The target was a bacterial protein of the GrpB family, possibly a single domain of it. Its site combined helices and loops with a stretch of β-sheet, offering nonpolar patches among charged side chains. The binder was a 68-residue miniprotein with three helices and a short C-terminal tail.

Target sequence: MKKKLSEMTLKELWELFPIFLVPHKSEWEKWFSDEKTPLTDLLGVNKIEHIGSTAISTIYAKDIVDIMIIVEENEFAHVVDKLKGNNYILMNQKNGRATFNKGYTPEGFADRVFHIHVRKTNDIDELYFRDFLIEHEDISKAYESLKLKLWKIYEHDRDGYTEAKTEFINNITSEAKILYKNKKYI

Starting binder: MDIFEVFQKAYQELRDRGYSSEEAYEVLQPLKKILDRYIEENKGDPEKQQKAIRLFVYFFRDLFDDPF

The predicted pose of the binder on its target:
């Protein structure tokens, strides 16, 4: 007899909700630019970047736009407080990072869903990864192929999916940091 | 599914991932406030309440996504 829902751990409940990847949507660029405007108005001159697979036009992604806000150490707490007061739901604050959601409601997700990542200037690996994949289509297609393969294997195992991508991400990010050593991201 | 039980499970999951009690509480308090308000606004509709709790479980899954 299968476990009743009340007997399941939260992790077991998550496994009832499959990973879902979609082809690139050109609209994601507009989602980012439209959201960047109120973020800039709220926060001022912080650097605000489109990151993650939705920022790479050649590959499948989850239908969530990831945005990075890069802050100086002395501005981190202020930026987090501003976001909390302005329709962003704190998802995670740990290890000098904070992540917010926009788009969740108890009735469902809005048409546009965002994850907002508040990061310090020394914690921007996702920019290196993004730019490397944009500039090397063979690598972006290898990442897409990996994700599609892992989606079949780990469709109901979000943690396994994330863990299985880690070696690829780390290897590419290390290469990107060498290649872009002199690139100005801040 | 009971809302207190779901938040207890969510708290324990954060703790298992190395969040302090304060860190876990800070993550969960705004979500609890939102869901508590929705449950009260829909106290005559158990089906809407259960749907909202299931959507919270789904939403909480996204907390651990990577941005790559």
């Amino acid at each position: 007899m299968k476990k009743k829902l009340s007997e399941m751990t939260l992790k077991e409940l998550w496994e009832l909700f499959p990973i879902f990847l979609v082809p690139h949507k050109s609209e994601w660029e507009k989602w980012f630019s439209d959201e960047k405007t109120p973020l800039t108005d709220l926060l001022g001159v912080n650097k605000i970047e489109h990151i993650g697979s939705t920022a790479i036009s050649t590959i499948y992604a989850k239908d969530i736009v990831d945005i990075m806000i890069i802050v100086e150490e002395n501005e981190f707490a202020h930026v987090v407080d501003k976001l909390k007061g302005n329709n962003y739901i704190l998802m995670n604050q740990k290890n000098g990072r904070a992540t917010f959601n926009k788009g969740y409601t108890p009735e469902g997700f809005a048409d546009r869903v965002f994850h907002i990542h508040v990061r310090k200037t020394n914690d921007i690996d996702e920019l290196y990864f993004r730019d490397f994949l944009i500039e090397h289509e063979d690598i972006s297609k290898a990442y897409e192929s990996l994700k599609l393969k892992l989606w079949k294997i780990y469709e109901h195992d979000r943690d396994g999916y994330t863990e299985a991508k880690t070696e690829f991400i780390n290897n590419i990010t290390s290469e990107a940091k060498i290649l872009y050593k002199n690139k100005k991201y801040i | 599914m009971d809302i207190f039980e779901v938040f207890q499970k969510a708290y324990q999951e954060l703790r298992d991932r190395g969040y302090s009690s304060e860190e876990a509480y800070e993550v969960l308090q705004p979500l609890k406030k939102i869901l508590d308000r929705y449950i009260e606004e829909n106290k005559g509709d158990p089906e809407k309440q259960q749907k909202a709790i299931r959507l919270f479980v789904y939403f909480f899954r996204d907390l651990f996504d990577d941005p790559f």

All structures and binding outcomes here were computed predictions, and none was measured. Each mutant was built from, and compared with, the best design so far, called the working design. Substitutions always refer to the binder.

The first mutant, R54->E + L55->M + Y58->N, gave a large predicted loss. In the binder's third helix, Y58 had rested against target F17 and F109, which the small, polar asparagine only grazed. E54 and M55 both reached F109, but these new contacts may have been poor replacements for an aromatic ring between two phenylalanines.

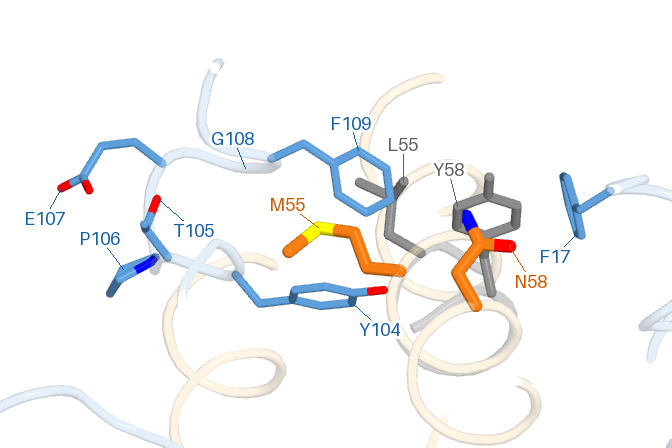
L55->M and Y58->N near target F17, Y104 and F109, with old side chains gray, new ones orange and target residues blue. Here and below, any dashes link polar atoms that lie close in one sampled model; the text counts only contacts that most of the models share.

F59->Y + D66->P produced a predicted loss. In the third helix, the new tyrosine hydrogen-bonded to the backbone of target T105 and G108 but gave up the phenylalanine's contacts with target M91 and N101. In the tail, proline touched target T162 and could not keep the aspartate's salt bridge to target K165. Either change could have been responsible.

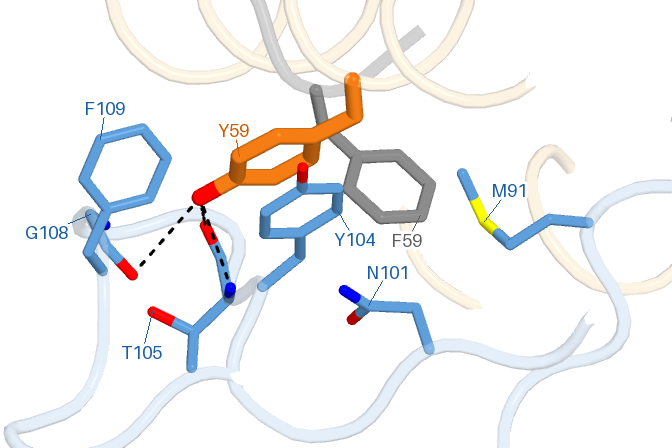
F59->Y with target M91, N101, Y104, T105, G108 and F109.

With L55->M + F68->Y, predicted binding was essentially unchanged, and the starting binder remained the working design. M55 spread from target Y104 along the adjoining loop without evident benefit. The terminal tyrosine lay against target E126, F129 and I169 as phenylalanine had, keeping the backbone hydrogen bonds to target S53 and Y143.

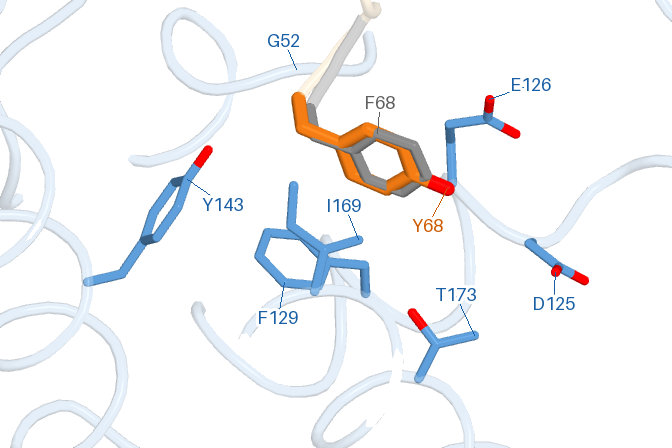
F68->Y with target E126, F129, Y143 and I169.

A large predicted loss followed L35->I + A52->R. Binder L35, in the second helix, had brushed target P106, and isoleucine made no lasting contact. Arginine, replacing a small third-helix residue beside the same proline, hydrogen-bonded to its backbone and reached target E107. Binder F59 meanwhile lost target M91 and N101, suggesting that the added bulk disturbed how the helix sat.

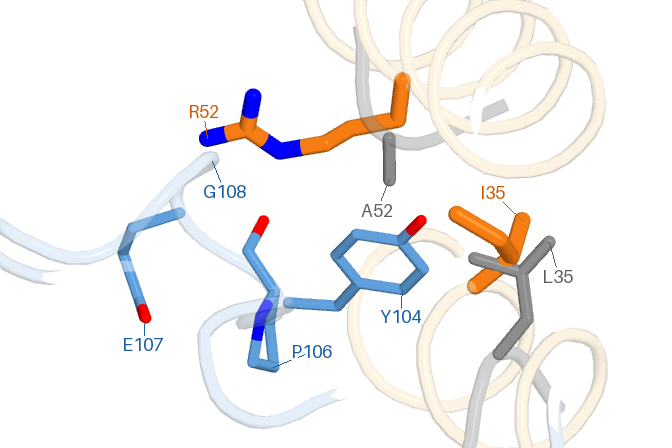
A52->R and L35->I beside target Y104, P106 and E107.

Y19->F + L55->G brought a predicted gain and became the working design. In the loop after the first helix, F19 stayed against target N92 and K94 without the tyrosine's hydrogen bond to N92, while G55 nearly withdrew from target Y104. The binder's first helix added contacts with target L13 and W14. Removing bulk may have let the binder settle differently, although neither substitution was tested alone.

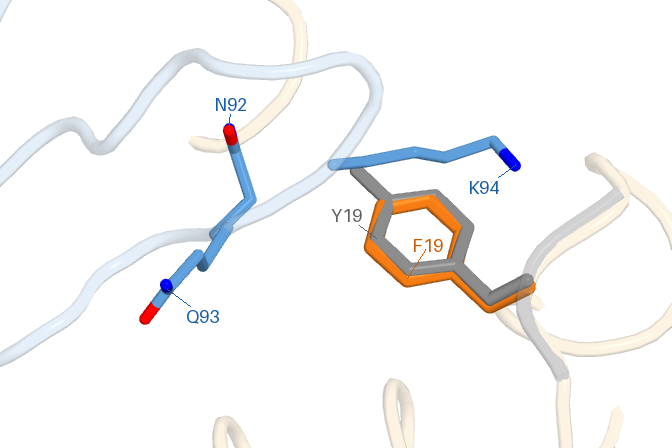
Y19->F with target N92, Q93 and K94.

The mutant E13->Y + R37->K + E41->K showed a large predicted loss. Binder position 13, in the first helix, touched target W14 before and after, and the two second-helix positions had no stable contacts either way. Binder R17 and F64 both lost contact with W14, so the tyrosine may have crowded its neighbors around that ring.

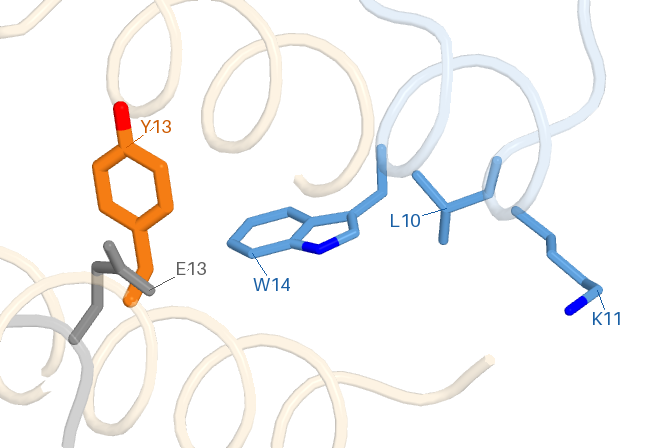
E13->Y with target L10, K11 and W14.

For K9->R + E23->D, the predicted loss was also large. In the first helix, arginine preserved the lysine's hydrogen bonds to the backbone of target S6 and M8 but not its packing against target L10 and L13. In the second, the shorter aspartate lost the glutamate's salt bridge to target K94. Both substitutions conserved charge, which suggested that reach and shape mattered too.

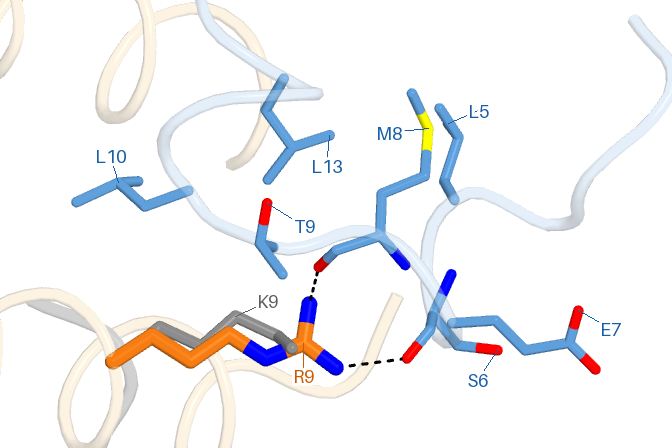
K9->R with target S6, M8, L10 and L13.

R17->W + Y58->F caused a large predicted loss, and the complex could not be modelled reliably. Binder R17, in the first helix, had lain against target W14 and paired with target D159, a salt bridge that tryptophan cannot form. Position 58, facing target F17 and F109, lost only a hydroxyl. The charge seemed the likelier cause, but no trustworthy contacts were available to check this.

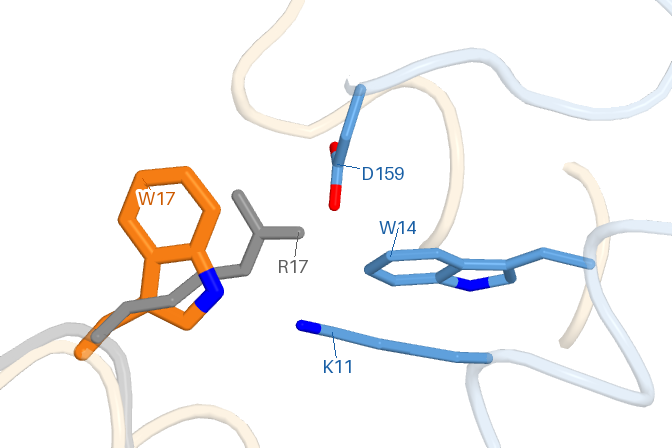
R17->W with target K11, W14 and D159.

Y38->F + P67->L likewise led to a large predicted loss, with no dependable placement of the binder. Y38, in the second helix, had covered target P106 and E107. Binder P67 had nestled against target I51 and D66 and made a backbone hydrogen bond with target S53. Proline restricts the backbone, so leucine may have loosened the tail, though the missing tyrosine hydroxyl could also have contributed.

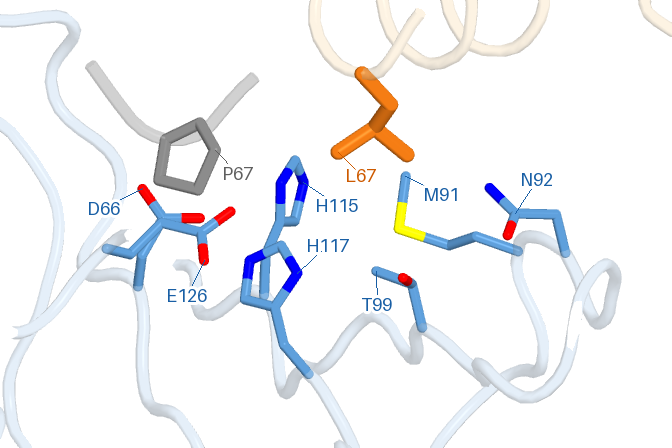
P67->L, laid onto the earlier design's pose, with target D66, H115, H117 and E126.

Combining K9->Y + D66->T resulted in a large predicted loss. The tyrosine lay against target L10 and W14 but lacked the lysine's hydrogen bonds to the target backbone. Threonine, like proline before it, forfeited the tail's salt bridge to target K165. An added ring apparently did not make up for these polar interactions.

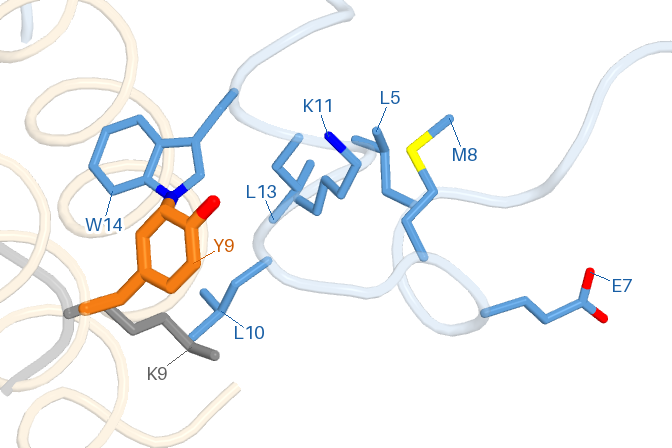
K9->Y with target M8, L10, L13 and W14.

F59->Y + L63->I + F68->Y yielded a predicted gain and was carried forward as the working design. This time Y59 kept the phenylalanine's place among target M91, N101, Y104 and F109. One helical turn away, I63 retained the leucine's contact with target M91 and its backbone hydrogen bond to target N92. Y68 lay against target E126, F129 and I169, with fewer backbone hydrogen bonds than its predecessor. Binder L31 newly reached target Y104, and binder P67 reached target H117 and E126. The fit may have improved subtly, but no single substitution could be credited.

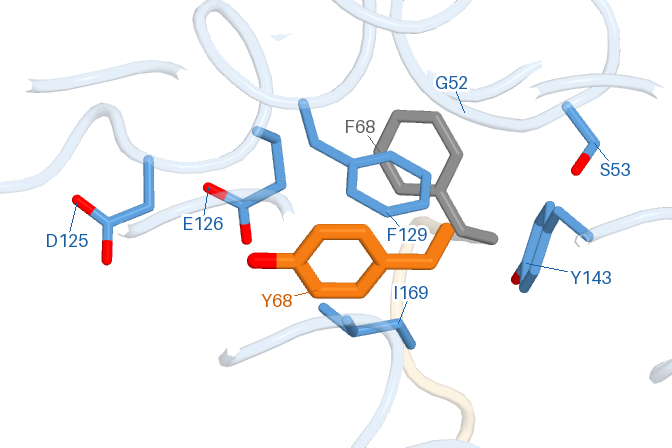
F68->Y with target S53, E126, F129, Y143 and I169.

G55->M + Y58->S incurred a large predicted loss. Methionine reached target G108 and F109, while serine kept target F17 but lost F109. Binder Y59 also lost F109, and binder L31 left target Y104. Since methionine at position 55 had once been tolerated, removal of the ring at 58 was the more plausible cause.

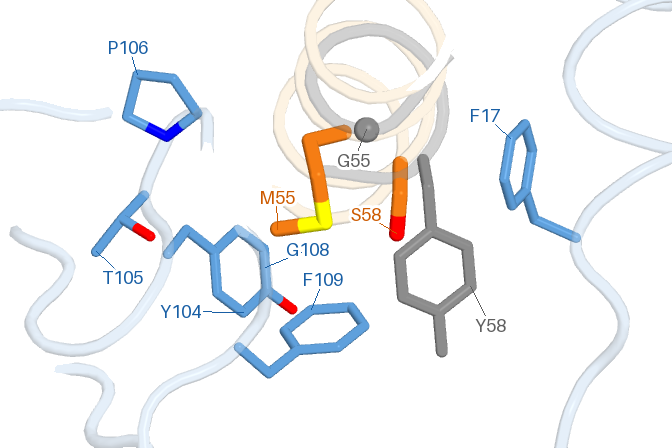
G55->M and Y58->S with target F17, Y104, G108 and F109.

The outcome of K9->M + E41->K + G55->M was a large predicted loss. M9 touched target T9 and L10 but could not replace the lysine's hydrogen bonds. K41 formed a salt bridge with target E107, and M55 again met target G108 and F109, while binder L35 and A52 lost target P106. The new salt bridge apparently could not offset the lost bonds or the disturbance along this target loop.

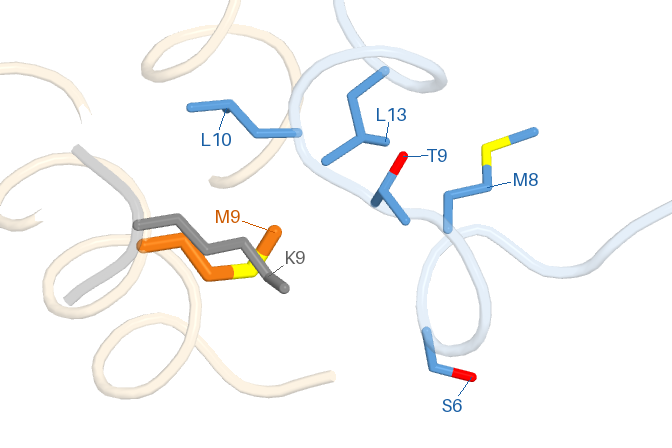
K9->M with target S6, M8, T9 and L10.

E41->K + F60->I left predicted binding about level and was not adopted. Position 41 had no lasting contact with either side chain. In the third helix, isoleucine met target L10 and W14 as phenylalanine had, suggesting that this patch needed nonpolar cover more than a ring. The result also argued against K41 alone explaining the earlier losses.

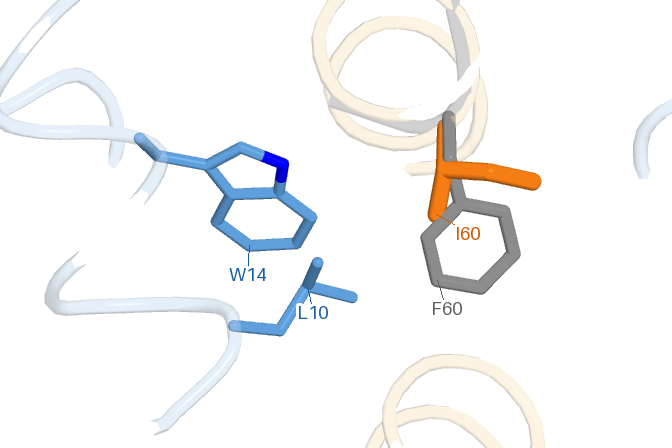
F60->I with target L10 and W14.

No clear predicted change came from Y59->F + D65->E, so the working design stood. F59 had the same target partners as the tyrosine, implying that the hydroxyl added little. In the tail, glutamate maintained the aspartate's salt bridges to target K62 and R158, which seemed to accept either length of acid.

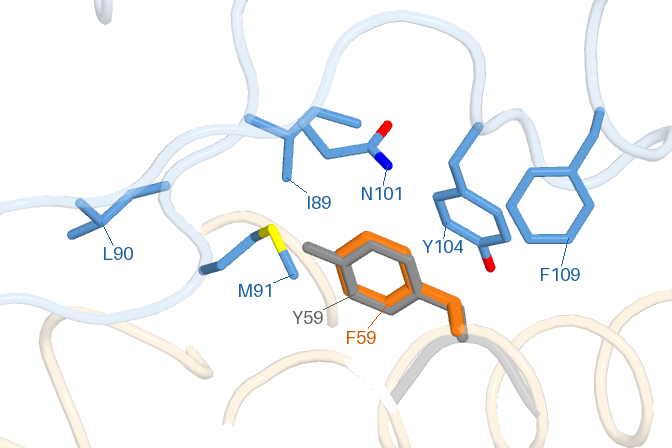
Y59->F with target M91, N101, Y104 and F109.

F56->R + Y59->W + R61->L, all in the third helix, met with a large predicted loss and an unreliable model of the complex. Binder R61 had lain along target W14, F17 and R158, despite the last one's like charge, and hydrogen-bonded to the backbone of target F17 and P18. A leucine side chain cannot make such bonds. Tryptophan may also have overfilled the space at 59, and arginine put a charge where F56 had skimmed target Y104. These effects could not be separated.

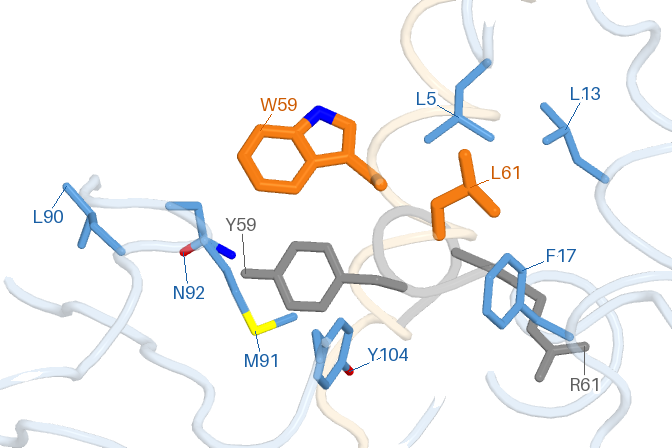
R61->L and Y59->W with target F17, M91, N92 and Y104.

The best design overall carried Y19->F + L55->G + F59->Y + L63->I + F68->Y. It showed a predicted gain over the start, and its interface was modelled with confidence.

Final binder: MDIFEVFQKAYQELRDRGFSSEEAYEVLQPLKKILDRYIEENKGDPEKQQKAIRGFVYYFRDIFDDPY

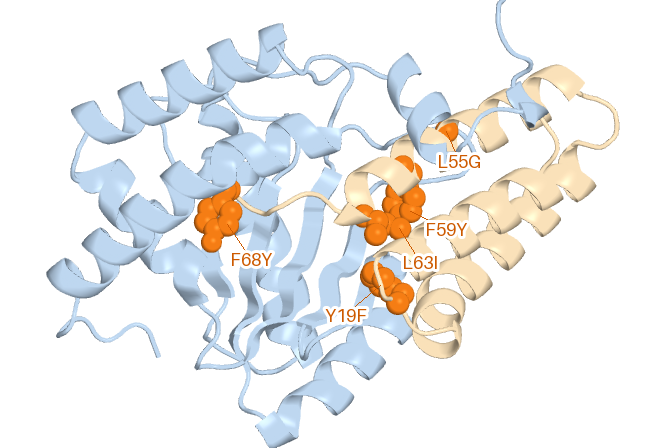
The final complex, with the target pale blue, the binder pale orange and side chains that differ from the start as orange spheres.

The predictions favored a largely nonpolar third helix held between polar anchors, although the combined substitutions left each position's share uncertain. In that helix they favored tyrosine at binder 58 against target F17 and F109, phenylalanine or tyrosine at 59 against target M91 and Y104, phenylalanine or isoleucine at 60 against target L10 and W14, and an aliphatic residue at 63. Small residues at binder 52 and 55 suited the target loop around P106, and phenylalanine served at binder 19.

The favored anchors were binder K9 and R61 bonding to the target backbone, binder R17 paired with target D159, and binder E23 paired with target K94. In the tail, the predictions favored an acid at 65 facing target K62 and R158, aspartate at 66 facing target K165, proline at 67, and phenylalanine or tyrosine at 68. They argued against shrinking binder 58, crowding target W14 or P106, and trading hydrogen bonds or salt bridges for extra nonpolar bulk.